Varying a minibinder against a carboxymuconolactone decarboxylase family protein

The target is a carboxymuconolactone decarboxylase family protein from Actinomycetes, and the sequence used here may be a single domain of it. The binding site is mostly helical, with some loop residues along its edges.

Target sequence: MRSIVPGMPETGELNLRDGRLGEDLVEIGVVNVWSSLWAREGLSRRDRSLVTLGILMALGAEDELRSHVRIGLNNGLTRDEIAEVVYHASGYAGFPRAMAARKVAREALGE

Starting binder, 79 residues: SPRADAARVKAGTSRVTLMVVKYIQKNPDATIEESEKFQQKALKEVKKLLSPKNAKRVEKIINDIGFDFIIKVIDQVHQ

Modelled complex:
């Protein structure tokens, strides 16, 4: 983080770097995705979750999908609405992706 | 100015969220509740460095996205 707020500690004190491949990715995601995209007012958090769930199901990004099922519930989606996203994904991302998403969503919900 | 305020709000928000990442990385067994308490402590400290107007904006953002973010980081640390 740059020191554009007077008196704030330098980025070195919050350095998440560990010398491993991709060490900056966490900070990039924090700054650009969480502190920026999710903070935008143009879509509700609920609607952003619907968009995110659909994208993750299509990608088959199962670890991210598991997290975002829980986040979707926190953002106002219901269990039945998450099921509807799975059904909808079967028509656009294909049945294998939708079946995998169903499994991940059930696991995230403790079912 | 509006542009400068927006930059300060983004920097303050990013500072809080990065502090939470560091906390969870150092405390991988931290619960969601413990992480939320730390996030509020971090928010309180960052607000001291901002104008009252910008502090309110950062607080609103953190209260809106903070739980979601904590879930993501906890899951990522445990992967």
């Amino acid at each position: 983080m740059r020191s554009i707020v007077p008196g704030m500690p330098e980025t070195g004190e919050l350095n998440l770097r560990d010398g491993r491949l991709g060490e900056d990715l966490v900070e990039i995601g924090v700054v650009n995705v969480w502190s920026s995209l999710w903070a935008r007012e143009g879509l509700s958090r609920r609607d952003r979750s619907l968009v995110t769930l659909g994208i993750l199901m299509a990608l088959g990004a199962e670890d991210e999908l598991r997290s975002h099922v829980r986040i979707g519930l926190n953002n106002g989606l219901t269990r039945d609405e998450i099921a509807e996203v799975v059904y909808h994904a079967s028509g656009y991302a294909g049945f294998p992706r939708a079946m995998a998403a169903r499994k991940v969503a059930r696991e995230a919900l403790g079912e | 100015s509006p542009r400068a305020d927006a930059a300060r709000v983004k920097a303050g928000t990013s500072r809080v969220t990065l502090m939470v990442v560091k906390y969870i990385q150092k405390n991988p067994d931290a619960t969601i509740e413990e992480s939320e308490k730390f996030q509020q402590k971090a928010l309180k400290e960052v607000k001291k460095l901002l104008s009252p107007k910008n502090a309110k904006r950062v607080e609103k953002i953190i209260n809106d996205i903070g739980f979601d973010f904590i879930i993501k980081v906890i899951d990522q640390v445990h992967q």

Binder helix 1 lies against target L14, L16, V26, V30 and S35. Binder helix 3 covers target W34, W38 and I71 and reaches their polar neighbours, including R45, E64, S67, R70, N74 and N75. The structures and outcomes here all come from computational prediction, with no binding measured. Each mutant is made from and compared with the working design, the best variant up to that point.

The first mutant, Q79M, leaves predicted binding essentially unchanged. At the binder's C-terminus, methionine rests against target D63 as glutamine does, so this contact does not seem to need an amide. The starting sequence remains the working design.

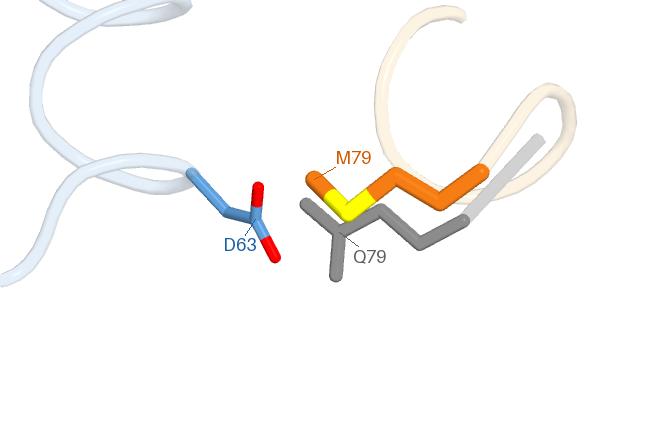
Q79M beside target D63, with the old side chain gray, the new one orange and target residues blue. Throughout, dashed lines are the polar contacts of just the one model drawn; the description keeps to bonds found in a majority of the models.

Pairing L18F in helix 1 with L49E in helix 2 reduces predicted binding. Binder L18 sits among target L14, E27 and V30, while binder L49 only grazes target M8. The mutant cannot be placed reliably on the target. The bulky ring may crowd its neighbours, or the new charge may suit its surroundings poorly, but the two effects cannot be separated.

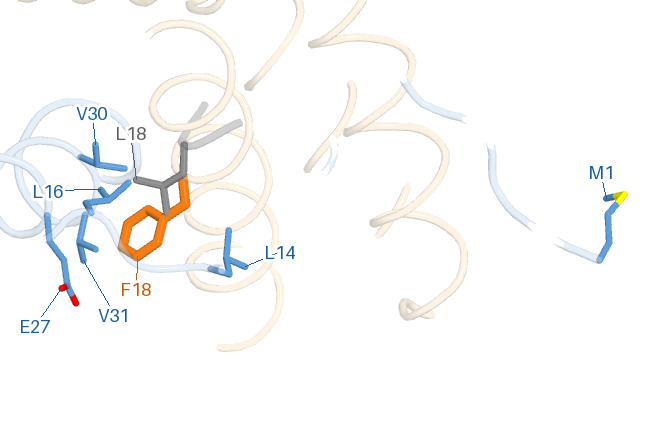
L18F among target M1, L14, L16, E27, V30 and V31.

D68L, in helix 3, is predicted to be damaging. The aspartate lies against target W34 and I71 and hydrogen bonds to target N74 and N75. No dependable arrangement emerges for the mutant, but a leucine side chain cannot make those bonds, which is a likely cost.

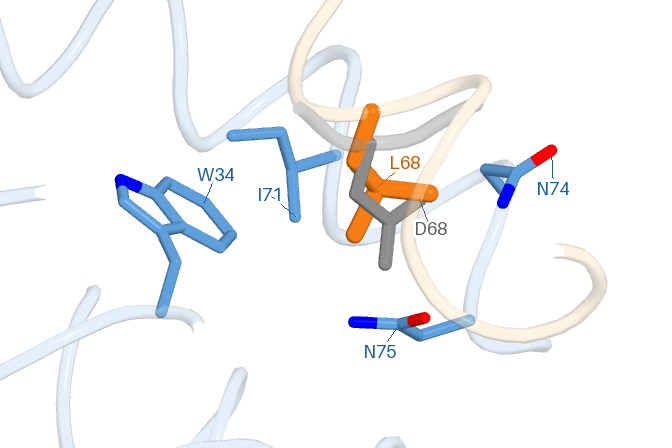
D68L with target W34, I71, N74 and N75.

Next door, F67I improves predicted binding. Both side chains touch target N74, and with the smaller one in place binder I71 reaches it too. Helix 1 also adjusts: binder K10 and T17 gain contact with target V31 and V30, while binder T17 and K22 lose hydrogen bonds. Removing the ring may let the helices settle differently. This mutant becomes the working design.

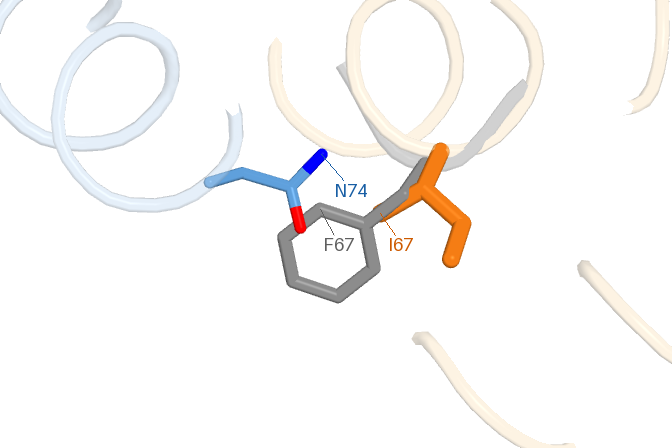
F67I next to target N74.

With K22Q in helix 1, predicted binding is reduced. The lysine lies along target L16, whereas glutamine meets target P9 and L14, and binder I65 loses touch with target R45. Lysine's longer hydrocarbon stem may fit better against this target loop.

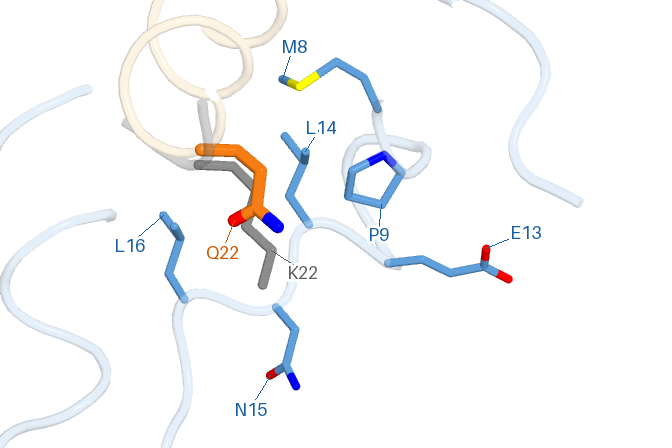
K22Q with target M8, P9, E13, L14, N15 and L16.

T13I is predicted to be severely damaging. This helix 1 threonine sits against target S35, and the mutant's position on the target is uncertain. Swapping a hydroxyl for an ethyl group adds bulk and removes polarity, which may be hard to accommodate so close to the serine.

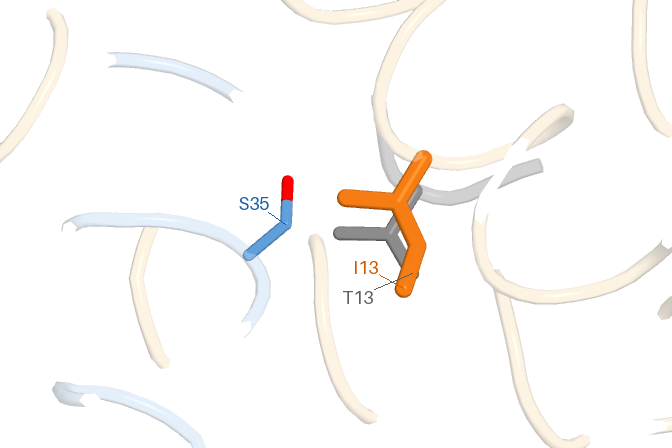
T13I beside target S35.

I65D, in helix 3, sharply reduces predicted binding. The isoleucine nestles against target W38 and R45. Aspartate could in principle pair with the arginine, but the prediction yields no trustworthy complex. Putting a charge where a hydrophobic side chain covers tryptophan is the probable problem.

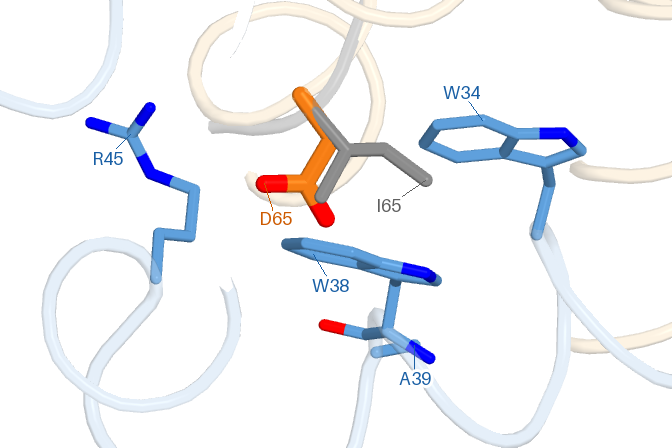
I65D with target W34, W38, A39 and R45.

Predicted binding is also greatly reduced when D68E and K72H are combined in helix 3. In the working design, binder D68 forms a salt bridge with target R45 alongside its hydrogen bonds, and binder K72 touches target W34 and pairs with target E64. The mutant has no reliable placement. A longer acid might overshoot its partners, and a mostly neutral histidine might lose the charge pair, but neither can be blamed alone.

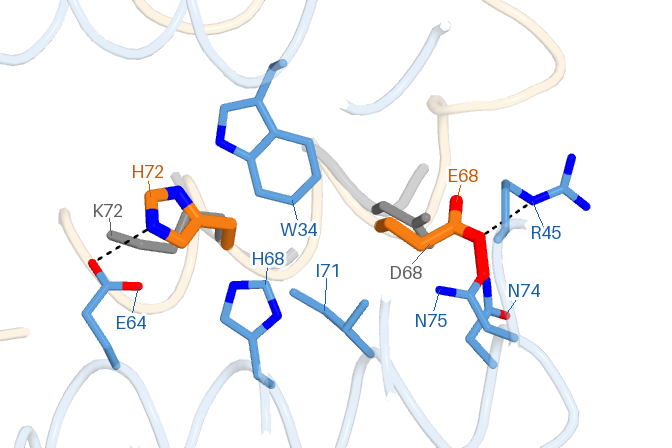
D68E and K72H with target W34, R45, E64, H68, I71, N74 and N75.

R15H in helix 1, together with Q79S at the terminus, is predicted to be tolerated. Histidine keeps the arginine's contact with target L14 and adds target M8 and P9, while serine lets go of target D63. The changes may offset each other or may both matter little. Neither is carried forward.

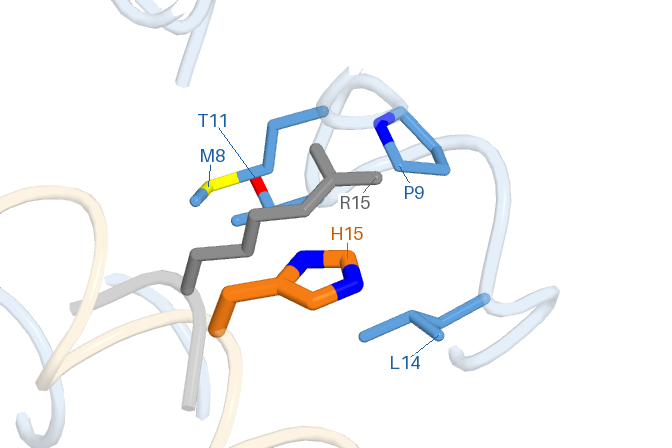
R15H near target M8, P9, T11 and L14.

Q79V reduces predicted binding. Valine gives up the contact with target D63, and binder D75 stops resting on target S67, but both also happen in the tolerated serine mutant. One difference is that binder R15 here loses target L14. The contacts do not clearly explain the result.

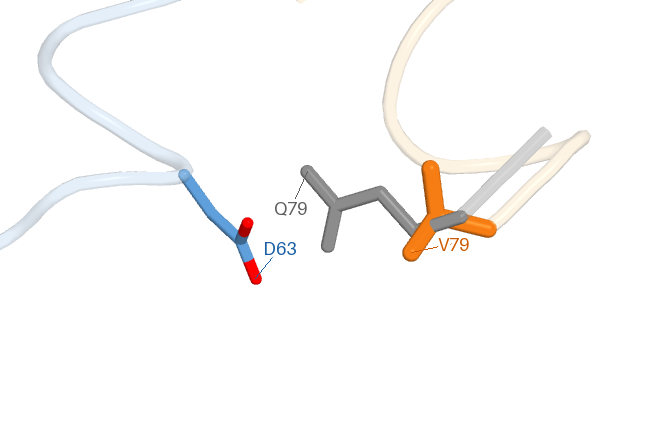
Q79V with target D63.

K72N is predicted to be advantageous. Lysine's salt bridge to target E64 gives way to hydrogen bonds with target W34, E64 and S67, and the side chain still lies against the tryptophan. A short amide that can both donate and accept hydrogen bonds seems well matched to this cluster. Elsewhere, binder D64 gains a salt bridge to target R45, and helix 1 exchanges several contacts. K72N joins F67I in the working design.

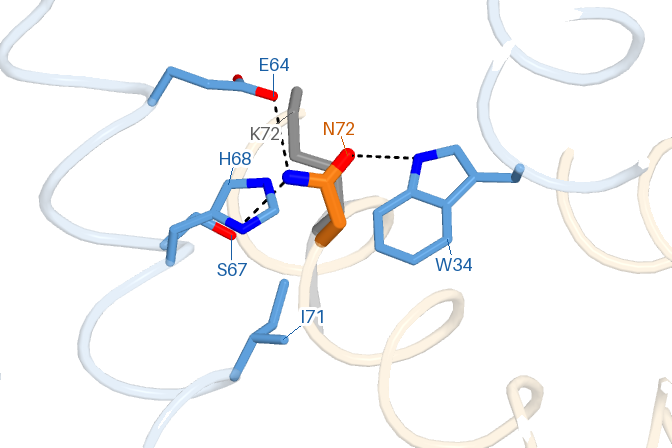
K72N among target W34, E64, S67, H68 and I71.

Predicted binding is about the same with Q25K in helix 1 and E45Q in helix 2. Either residue at binder position 25 only brushes target L16, and the new glutamine at 45 drops the glutamate's contacts with target V5 and M8. Both positions appear peripheral, and the working design stays as it is.

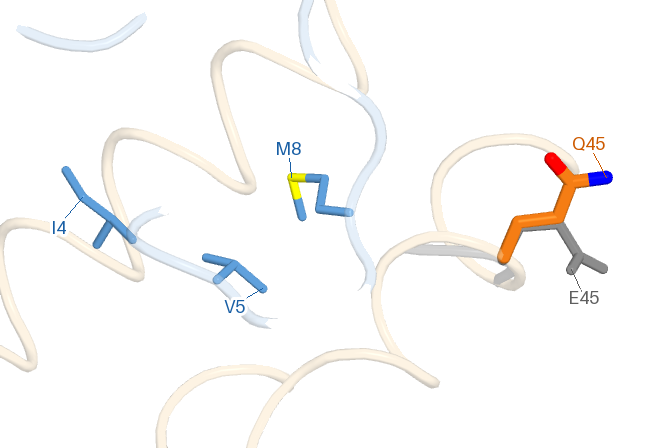
E45Q near target I4, V5 and M8.

Reversing the charge with E45K is likewise predicted to be tolerated. Lysine makes no lasting contact with the target, which again suggests that the glutamate's contacts with target V5 and M8 are dispensable. The substitution is not kept.

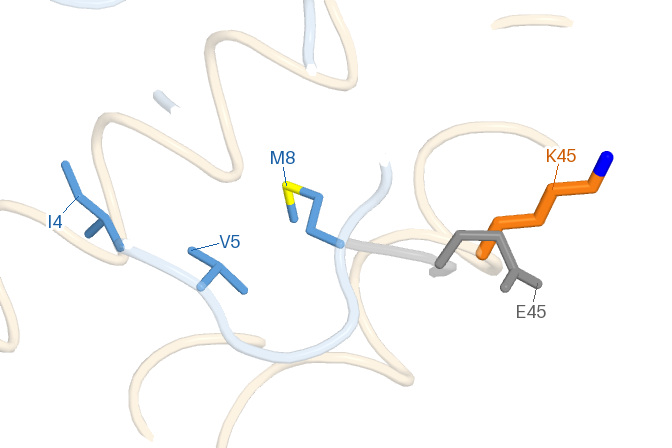
E45K near target I4, V5 and M8.

K10V, in helix 1, strongly reduces predicted binding. In the current working design the lysine only skims target V31, N32 and S36, and the mutant cannot be positioned with confidence, so the contacts do not account for so large an effect. Valine's short reach and weaker preference for helices are possible causes.

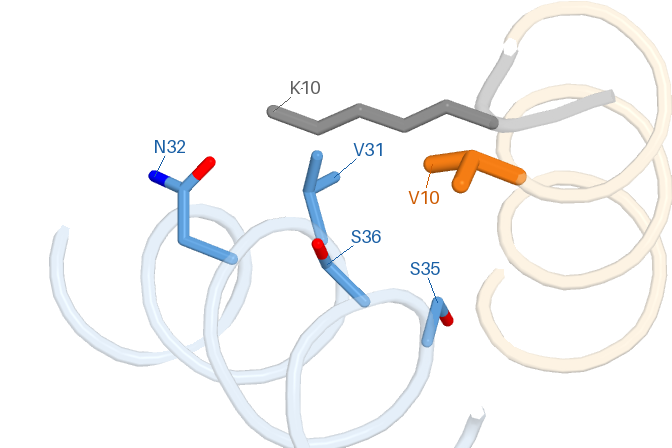
K10V with target V31, N32, S35 and S36.

Combining T17L in helix 1 with I67K in helix 3 greatly improves predicted binding. Leucine trades the threonine's hydrogen bond to target S35 for hydrophobic contact with target V30. Lysine keeps the isoleucine's contact with target N74 and adds a hydrogen bond to it. Binder K10 also re-engages target V31 and S36. Each new side chain plausibly suits its neighbour, but the gain belongs to the pair, and both enter the working design.

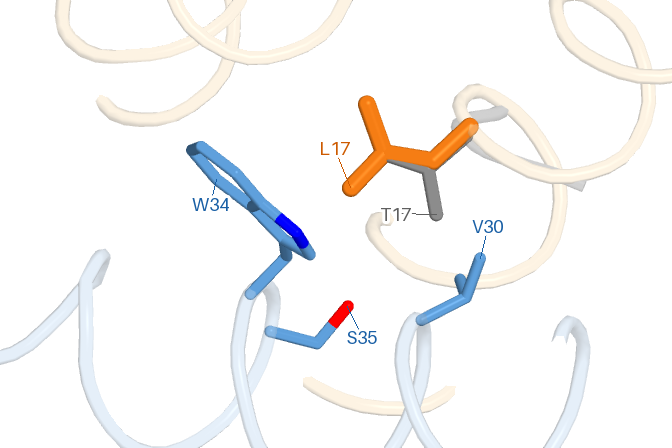
T17L with target V30, W34 and S35.

F69L, in helix 3, leaves predicted binding roughly unchanged. Phenylalanine spans target V30 and W34, whereas leucine reaches only the tryptophan. A smaller hydrophobic side chain appears sufficient, even with some contacts lost elsewhere. The working design retains phenylalanine.

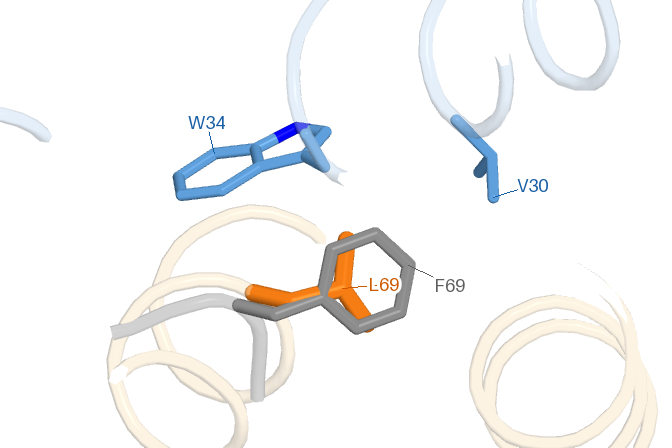
F69L against target V30 and W34.

Near the end of helix 3, D75V is predicted to be tolerated. The aspartate hydrogen bonds to target S67 and forms a salt bridge with target R70, while valine leans on target R66, S67 and R70. The new packing may compensate for the lost polar bonds. It is not carried forward.

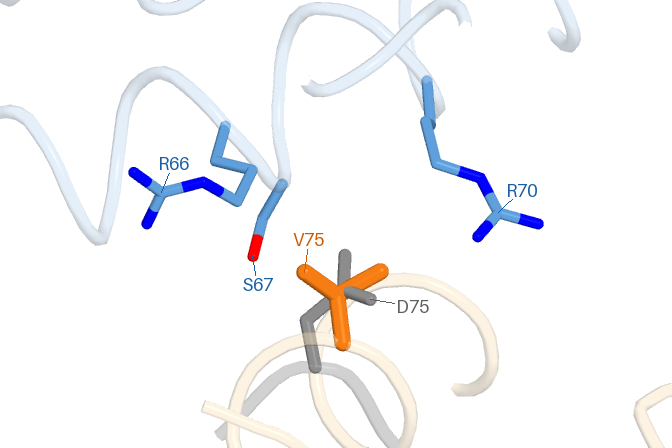
D75V beside target R66, S67 and R70.

Predicted binding hardly moves with R15K. The arginine now touches target M8 and L14 and hydrogen bonds to the backbone of target P9, whereas lysine makes only glancing contact with target T11 and L14. Those arginine interactions apparently contribute little, though it stays in the working design.

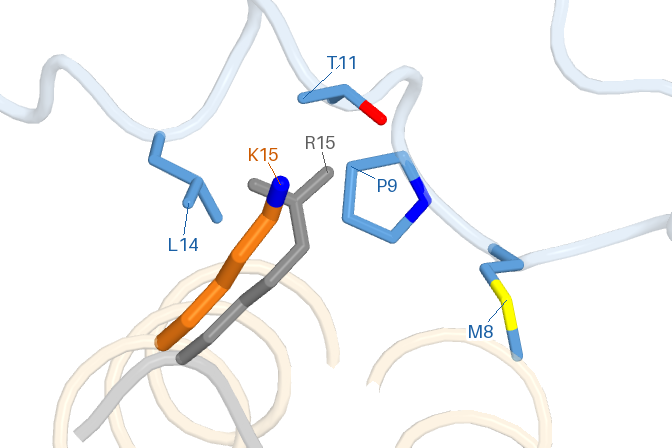
R15K near target M8, P9, T11 and L14.

The helix 1 pair A7V and A11W is predicted to be tolerated. The alanines have little or no contact with the target, while valine reaches target V5 and tryptophan covers target V5 and M8. Binder R15 meanwhile loses target M8. Extra hydrophobic bulk at this edge seems to bring no net benefit, and the pair is not adopted.

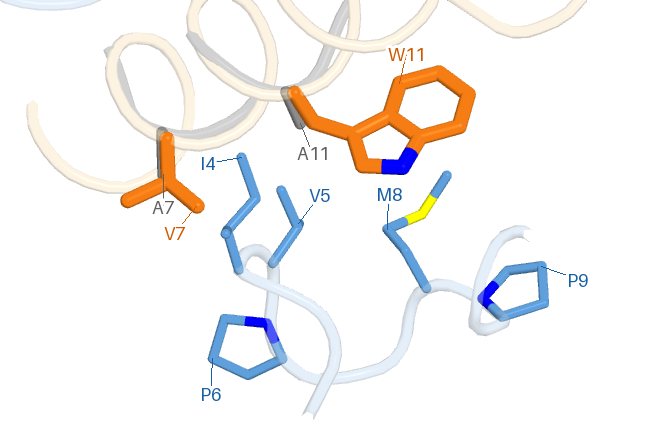
A7V and A11W with target I4, V5, P6, M8 and P9.

The best design overall carries T17L, F67K and K72N relative to the start, with position 67 having passed through isoleucine. Its predicted binding is greatly improved over the starting design, and its interface is modelled with confidence.

Final binder: SPRADAARVKAGTSRVLLMVVKYIQKNPDATIEESEKFQQKALKEVKKLLSPKNAKRVEKIINDIGKDFIINVIDQVHQ

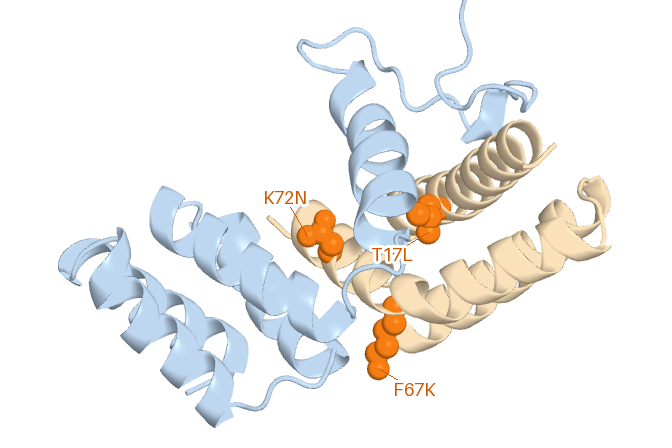
The final complex, with the target pale blue, the binder pale orange and side chains that differ from the start as orange spheres.

The predictions favor a binder whose first and third helices cover the target's hydrophobic surface and meet the polar groups beside it. On helix 1, that means binder L17 and L18 against target V30, the small polar T13 and S14 at target S35, and long lysines at binder positions 10 and 22. On helix 3, they favor hydrophobic I65 against target W34 and W38, with phenylalanine or leucine at binder position 69. The preferred polar contacts run from binder D68 to target R45, N74 and N75, and from binder N72 to target E64 and S67. At binder position 67, isoleucine fares better than phenylalanine, and a hydrogen-bonding lysine does better still when accompanied by L17.

The predictions argue most strongly against an acid at binder position 65, a bulkier hydrophobe at 13, valine at 10, and glutamate at 68 combined with histidine at 72. They also disfavor leucine at 68, glutamine at 22, valine at 79, and L18F paired with L49E. Binder positions 7, 11, 15, 25, 45 and 75 accept the substitutions tried, but extra contacts there bring no clear gain in predicted binding.